Changing a nanobody at its interface with a cupin protein

The target is a Cupin 2 conserved barrel domain-containing protein, or possibly one domain of it. The site combines a short helix and the loop that follows it with neighbouring strand and loop residues.

Target sequence: MSLPSMQKANLDVIPLDTHGKISKQTAELHGVAVTKVTFNPGARWSTDLRDYAGTSSCELPHVALVLSGTLAVRMDDGSEERFSKNDIMMLPPGHDAWCEGDQPAVFVEFSRGGEYYDDQKR

Starting nanobody (VHH): EVQLQESGGGLVQAGGSLRLSCAASGSISSIYIAGWYRQAPGKQREVVAVILTDGSAEYVDSVKGRFTISRDNAKNTVYLQMNSLKPEDTAVYYCNVRSVKNVATDEWGKGTLVTVSS

Here is the predicted structure of the unmutated complex.
């Protein structure tokens, strides 16, 4: 049995995967997907990603750290919250999100074995 | 609107050298992050070299010591010097630049073919 070795990835070397005003960069390290997501000013999930995702609201759960900017989130039940630098988000399924203000909202999500809008959302 | 013009590709024998250029024009104030990527037939596009915001360069292992990425900020041009070329380096080479002030976007070039014969 071998021990896992150290892995390194720099997300800035990964080209932007852009849908409207939202972009992402994903690396996988030992089965953990790490995705940097950028909501540019004016970005909204329901405008920029809904057609790609194929659902009326975002059905992916999220655990993420906000690096900069402000992300606003509205849950299907109508509750709202805003997340800014150094906030950690735990977003259950069933939400919409948008960038507030003039600066991009940037966050990093960690997920196990799953990709952000990948094999489950063909 | 930003436009990218790649040049410098062509046919070269193994062991030879090529220098790729990517000139950015249009509504661009400066290159923020710039890189070269390549796609061989039947394969996915892969990173070759990237200049990061701090000026450091990252390379895929297979080209370290042989390729050098650089840029000329006055000309908004990114270069890839490719030495000791191998048949495995045969691919279409694409330039990608991110020129963000307040918005994170990127632009891709149309690609330049590099063919390395044995």
């Amino acid at each position: 049995m071998s021990l896992p070795s150290m892995q390194k990835a720099n997300l800035d070397v990964i080209p932007l995967d852009t849908h409207g005003k939202i972009s992402k960069q994903t690396a996988e390290l030992h089965g953990v997907a790490v995705t940097k997501v950028t909501f540019n000013p004016g970005a909204r999930w329901s405008t920029d990603l809904r057609d790609y995702a194929g659902t009326s609201s975002c059905e992916l759960p999220h655990v993420a750290l906000v690096l900069s900017g402000t992300l606003a989130v509205r849950m299907d039940d109508g509750s709202e919250e805003r997340f800014s630098k150094n906030d950690i988000m735990m977003l259950p399924p069933g939400h919409d999100a948008w960038c507030e203000g003039d600066q991009p909202a940037v966050f990093v999500e960690f997920s196990r074995g799953g990709e952000y809008y990948d094999d489950q959302k063909r | 609107e930003v436009q990218l013009q790649e040049s410098g590709g062509g046919l070269v024998q193994a062991g030879g050298s090529l220098r790729l250029s990517c000139a950015a024009s249009g509504s661009i104030s400066s290159i923020y992050i710039a890189g070269w990527y390549r796609q061989a037939p039947g394969k996915q596009r892969e990173v070759v070299a990237v200049i990061l915001t701090d000026g450091s360069a990252e390379y895929v292992d297979s080209v370290k010591g042989r390729f050098t990425i650089s840029r000329d900020n006055a000309k908004n041009t990114v270069y890839l010097q490719m030495n000791s070329l191998k048949p495995e380096d045969t691919a279409v080479y694409y330039c990608n630049v991110r020129s963000v002030k307040n918005v994170a976007t990127d632009e891709w070039g149309k690609g330049t073919l590099v063919t390395v014969s044995s």

Residues are numbered sequentially along each chain, without an antibody scheme. Every structure and effect described here comes from computational prediction rather than measurement.

At the start, binder I33, V50 and E58 rest against D12 and V13 of the target's helix. Binder Y37 hydrogen-bonds to the V13 backbone and joins W108 against target P15. The nanobody's CDR3 loop reaches target D12, L16, T38 and N40. Each round is compared with the baseline, the best design up to that point.

Round 1 makes two CDR3 changes, R98->N and N102->R. The original arginine hydrogen-bonds to the backbone of target D12 and lies against L16, while binder N102 only grazes target P41, Q103 and P104. When the pair is introduced, predicted binding declines sharply, and the nanobody cannot be placed reliably. Asparagine may be too short to replace arginine, but either change could be responsible.

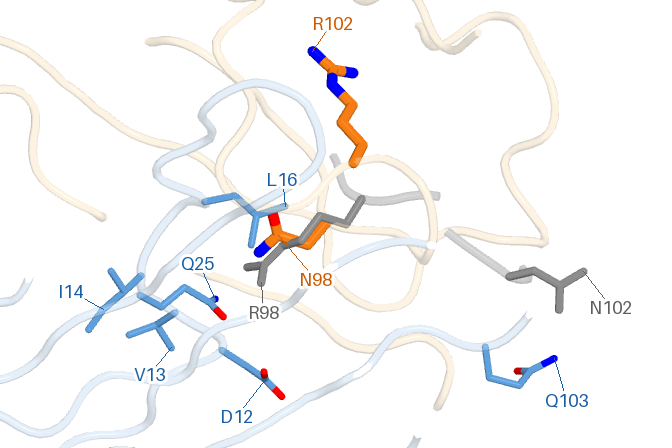
R98->N and N102->R are overlaid on the baseline pose near target D12, L16 and Q103, with old side chains gray, new ones orange and target residues blue. Throughout, dashed lines are the polar contacts of just the one model drawn; the text goes by what most predictions agree on, which may be fewer bonds.

Round 2 pairs R98->Y with V103->S, replacing the same arginine and a CDR3 valine that touches target N40. This variant is predicted to lower affinity greatly, and no dependable complex emerges. Tyrosine offers bulk but probably cannot reproduce arginine's flexible reach to the backbone; the smaller serine may also contribute.

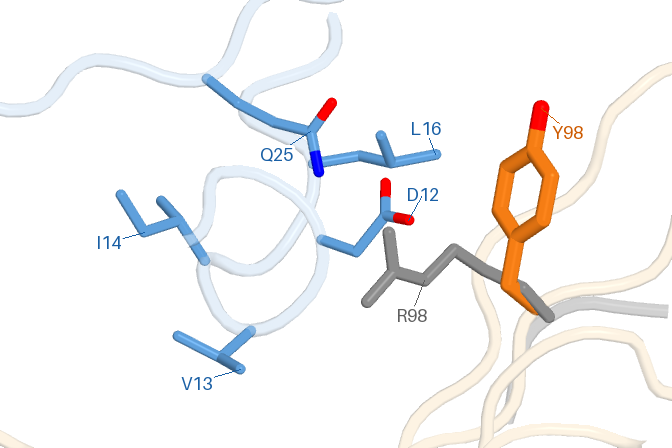
R98->Y is overlaid on the baseline pose beside target D12, I14 and L16.

Round 3 makes R98->S alone, at the position contacting target D12 and L16. Applied to this binder, the change is predicted to be highly detrimental, leaving the binding arrangement uncertain. Replacing the arginine is thus enough to do the damage, plausibly because serine cannot span the gap.

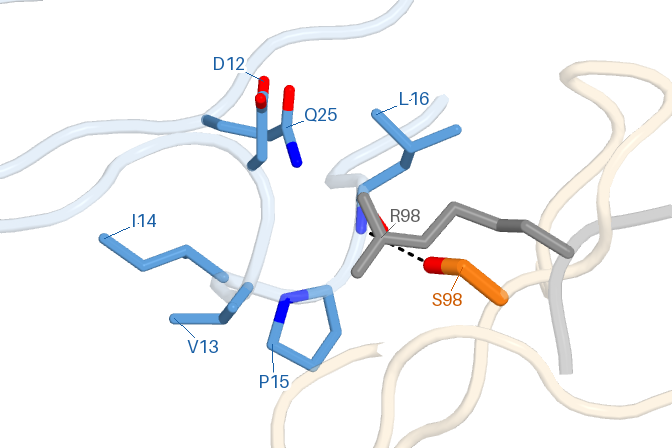
R98->S is shown with target D12 through L16 and Q25.

Round 4 makes T105->L in CDR3, where the threonine only brushes target L16. The change seems to hurt modelled binding badly, and no reliable placement is found. So slight a contact does not explain the loss. The beta-branched threonine may help to shape the loop.

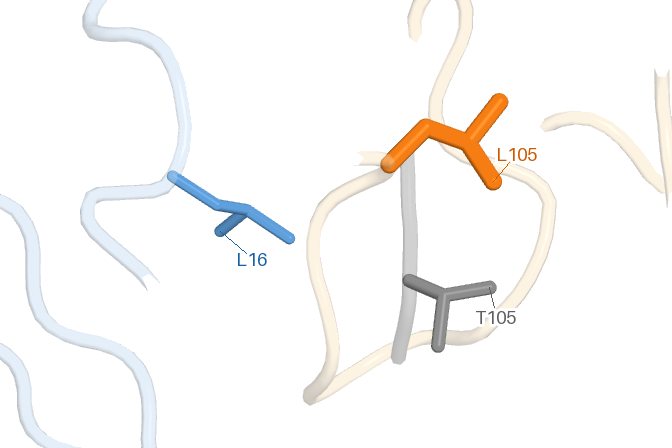
T105->L is overlaid on the baseline pose next to target L16.

Round 5 reverses a charge with R98->E, again opposite target D12 and L16. With glutamate in place, predicted binding falls steeply and the complex is poorly defined. Backbone carbonyls need a hydrogen-bond donor, which a carboxylate cannot supply, and the acidic D12 may also repel it.

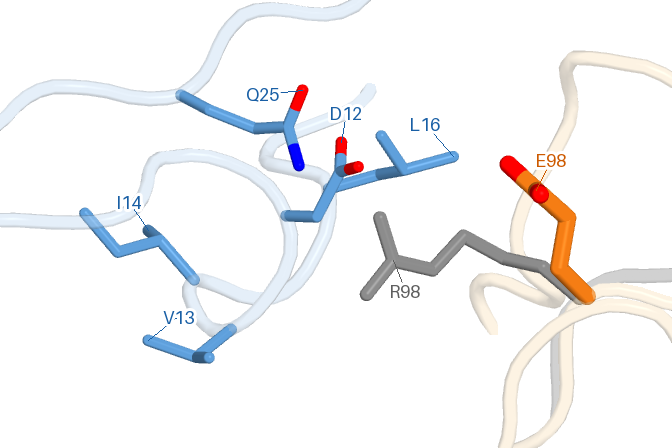
R98->E is overlaid on the baseline pose near target D12, I14 and L16.

Round 6 combines N102->G and D106->E in CDR3. The asparagine skims the target's loops, while the aspartate lies against target L16 and hydrogen-bonds to its backbone. The variant is predicted to enhance affinity and becomes the baseline. Binder E106 keeps the L16 interactions and adds packing against target P15, as does binder R98; G102 just grazes target P104. Glutamate's extra methylene may improve the fit, and glycine may ease the loop's turn, but their effects cannot be separated.

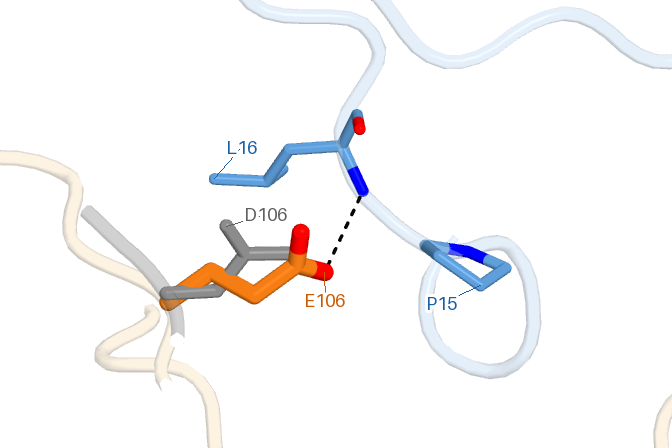
D106->E is shown with target P15 and L16.

Round 7 makes L52->Q in CDR2, where leucine lightly touches target N10, D12 and V13. In this binder, glutamine is predicted to be very harmful to binding, and no trustworthy pose results. The faint original contacts hardly account for this, although a polar amide may sit poorly where leucine shelters the edge of the helix.

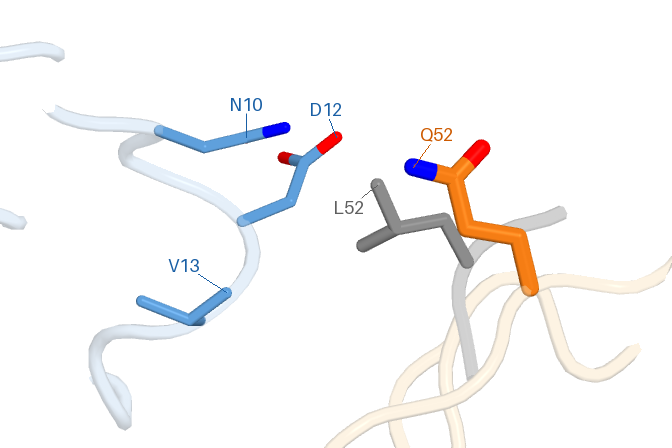
L52->Q is overlaid on the baseline pose beside target N10, D12 and V13.

Round 8 joins L52->H to R98->I. The leucine borders the target helix, and the arginine bonds to the D12 backbone while resting on P15 and L16. Together the changes seem to damage computed binding severely, with no settled interface. Isoleucine's side chain cannot hydrogen-bond, which could suffice as an explanation, so histidine's effect remains unknown.

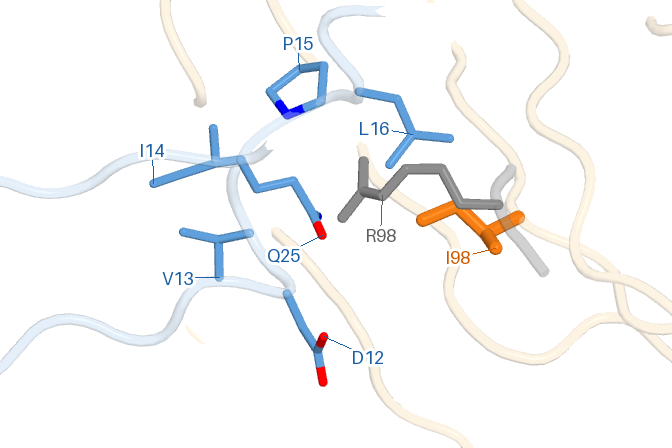
R98->I is overlaid on the baseline pose near target D12, P15 and L16.

Round 9 makes E106->V, replacing the glutamate that lies along target P15 and L16 and bonds to the L16 backbone. When valine enters the baseline, predicted binding drops greatly and the nanobody's position becomes uncertain. Although its target neighbours are nonpolar, this position probably needs a hydrogen-bond acceptor, which both aspartate and glutamate provide.

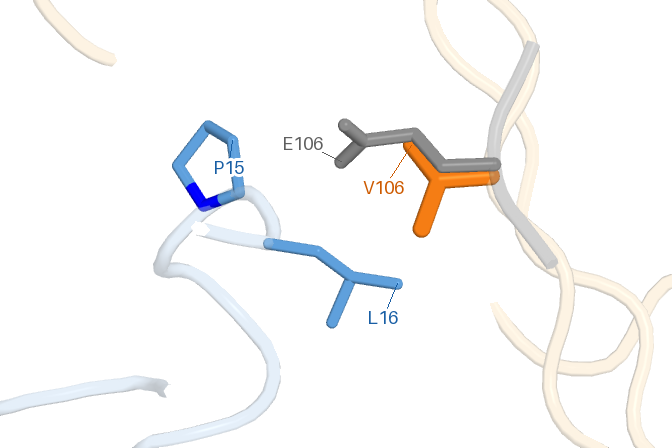
E106->V is overlaid on the baseline pose beside target P15 and L16.

Round 10 makes A104->V in CDR3. The alanine touches target T38 and hydrogen-bonds through its own backbone to target N40. The variant is computed to be affinity-enhancing and is carried forward. Valine preserves both interactions, although binder R98 loses its packing against target P15. The contacts give no clear reason for the gain; valine may fill the space by T38 better or steady an extended backbone.

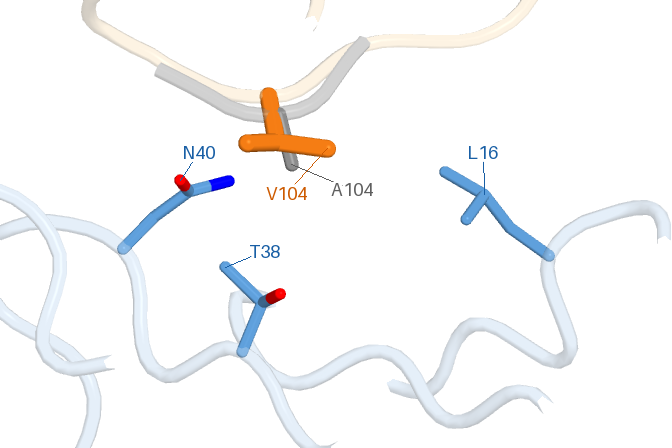
A104->V is shown with target L16, T38 and N40.

Round 11 combines I33->V in CDR1 with T53->S in CDR2. The isoleucine rests on target D12, whereas the threonine has no lasting target contact. Applied together, the changes are predicted to benefit binding, and both enter the baseline. V33 still meets D12, and S53 makes no steady contact. Binder L52 now packs against target N10 and D12, and binder V104 gains target P104. Smaller side chains may let the nanobody settle closer, though neither change can be credited alone.

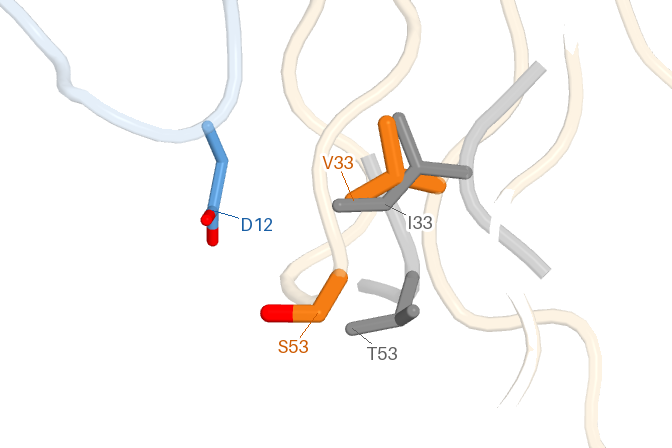
I33->V and T53->S are shown with target D12.

Round 12 makes L52->K and G102->S. The leucine sits against target N10 and D12, and the glycine skims target P41 and D102 through P104. The pair seems to hurt predicted binding and is dropped. Lysine retains leucine's contacts, and S102 remains peripheral. Binder S53 gains hydrogen bonding to target D12, but framework V47 loses its contact with target V13. A shift along the helix may cost more than the added bonding returns.

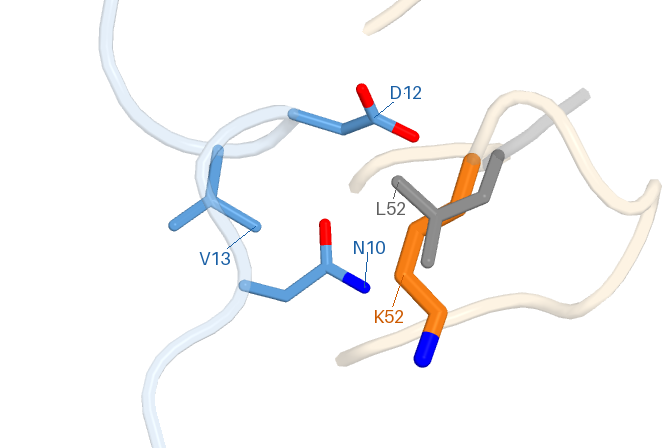
L52->K is shown with target N10, D12 and V13.

Round 13 makes L52->M at the same contact with target N10 and D12. When methionine is introduced, predicted binding holds about steady, and the baseline keeps leucine. M52 packs against D12 only, while binder E58 picks up target N10. Set beside glutamine in an earlier baseline, this suggests that nonpolar character matters more here than exact shape.

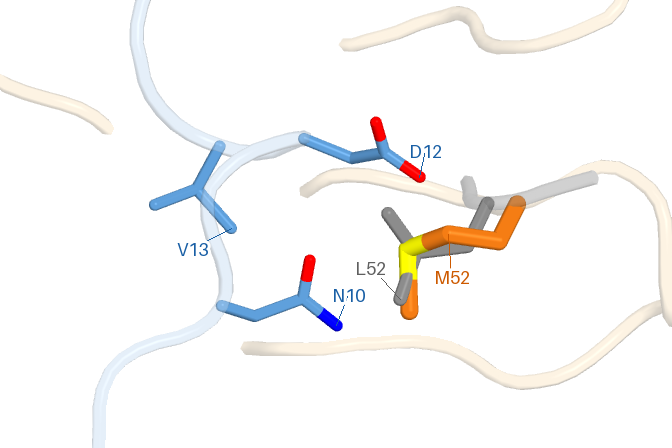
L52->M is shown with target N10, D12 and V13.

Round 14 makes R98->G. In this baseline, the arginine hydrogen-bonds to the backbones of target D12 and I14 and leans on L16. The variant is predicted to have far lower affinity, with no convincing bound arrangement. Gains elsewhere apparently cannot compensate for removing this side chain.

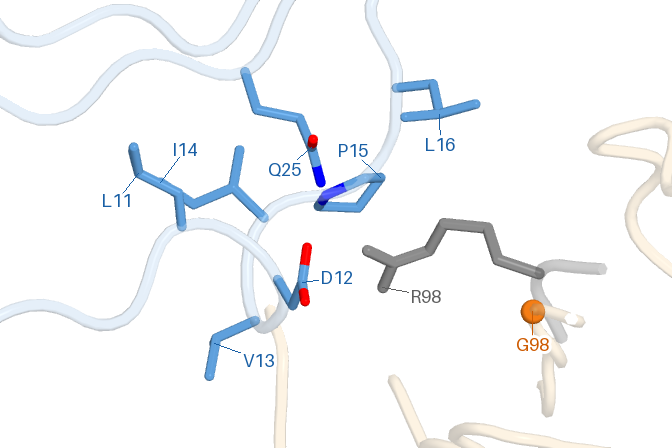
R98->G is overlaid on the baseline pose near target L11 through L16.

Round 15 restores two starting residues through G102->N and V104->A. The glycine brushes the target's loops; the valine touches target T38 and P104 and bonds through its backbone to N40. The reversal is predicted to be strongly detrimental to binding. N102 makes only glancing contact, and A104 keeps the backbone bond but loses the packing. Binder L52 also loses its packing with target D12, and binder V103 with target P41. Lost valine bulk is a likely cause, consistent with round 10, though asparagine may contribute.

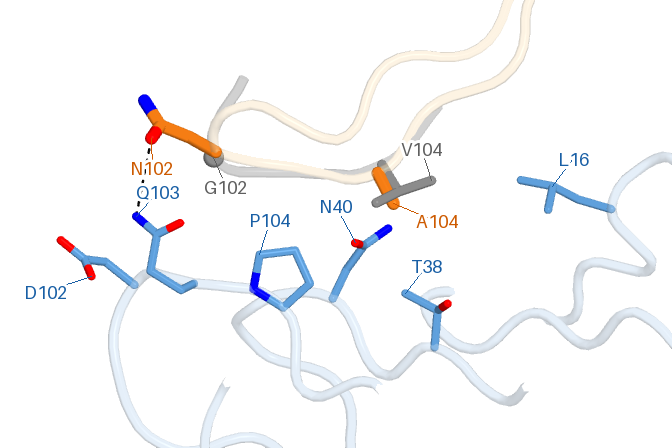
V104->A and G102->N are shown with target T38, N40 and D102 through P104.

Round 16 pairs R98->N with G102->H, replacing the arginine at target D12, I14 and L16 and the glycine at the rim of the site. These changes seem to weaken modelled binding drastically, and the complex cannot be defined with confidence. Losing arginine's backbone bonds probably dominates, so little can be inferred about histidine.

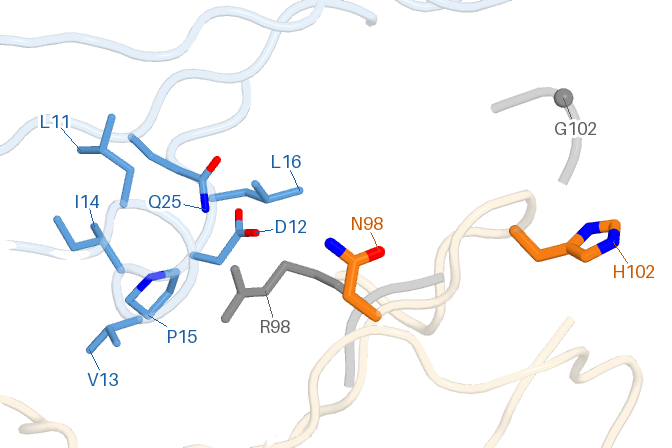
R98->N and G102->H are overlaid on the baseline pose with target D12, I14 and L16.

Round 17 makes R98->N and E106->A. Between them, the original side chains bond to the target backbone at D12, I14 and L16 and cover P15 and L16. When both are replaced, predicted binding declines greatly, and no reliable pose remains. This agrees with the single changes at each position and probably reflects lost backbone recognition.

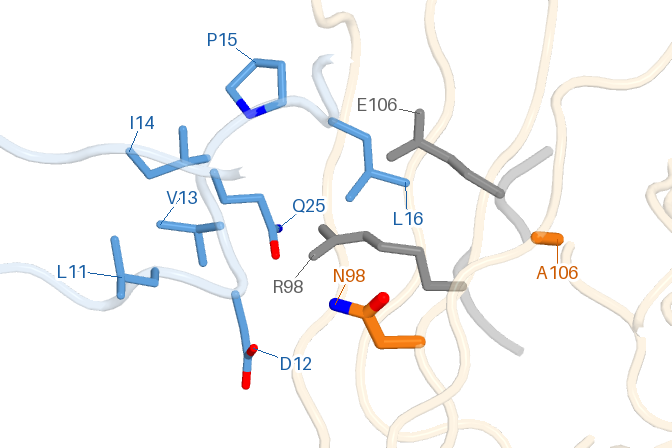
R98->N and E106->A are shown with target L11 through L16 and Q25.

Round 18 makes V103->Y, where the binder's valine touches target N40 and P41. The variant is predicted to roughly preserve affinity, and valine stays. Tyrosine packs against N40 but no longer P41, suggesting room for a ring without any benefit from it.

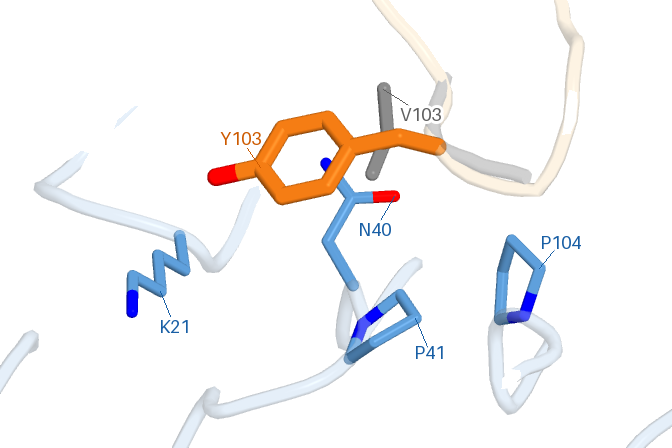
V103->Y is shown with target K21, N40, P41 and P104.

The best design is the baseline from round 11, carrying I33->V, T53->S, N102->G, A104->V and D106->E. Its predicted binding is far better than that of the starting nanobody, although confidence in the modelled interface is moderate.

Final sequence: EVQLQESGGGLVQAGGSLRLSCAASGSISSIYVAGWYRQAPGKQREVVAVILSDGSAEYVDSVKGRFTISRDNAKNTVYLQMNSLKPEDTAVYYCNVRSVKGVVTEEWGKGTLVTVSS

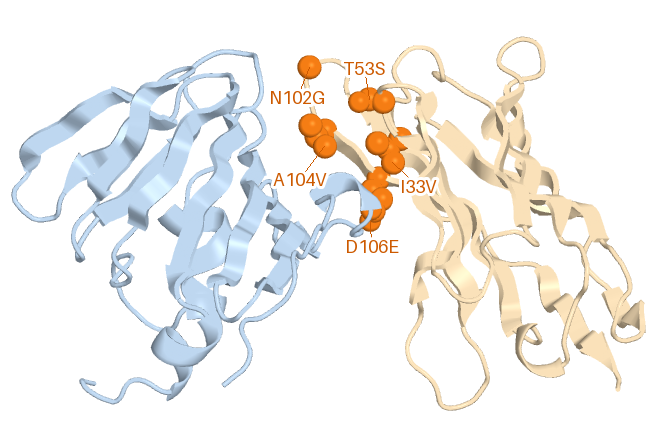
The whole final complex shows the target in pale blue, the binder in pale orange and the side chains that differ from the start as orange spheres.

Against this target, the predictions favor a binder that hydrogen-bonds to the backbone from D12 to L16 while covering the nonpolar side chains there. That means arginine at binder position 98, where every replacement tried gives a large predicted loss, and an acidic residue at 106, with glutamate in the best design. Binder Y37, V47, V50 and W108 surround target V13 and P15, and binder E58 forms a salt bridge with target K8, although none of these positions is varied.

Around this core, the predictions favor modest nonpolar side chains on the binder: valine at 104 against target T38 and P104, and leucine or methionine at 52 beside the helix. Binder V33, S53 and G102 are supported only as members of paired changes, and position 103 accepts valine or tyrosine. The changes to avoid are any loss of R98, valine at 106, glutamine at 52 and leucine at 105. The last two show that even a lightly contacting residue can matter greatly to predicted binding.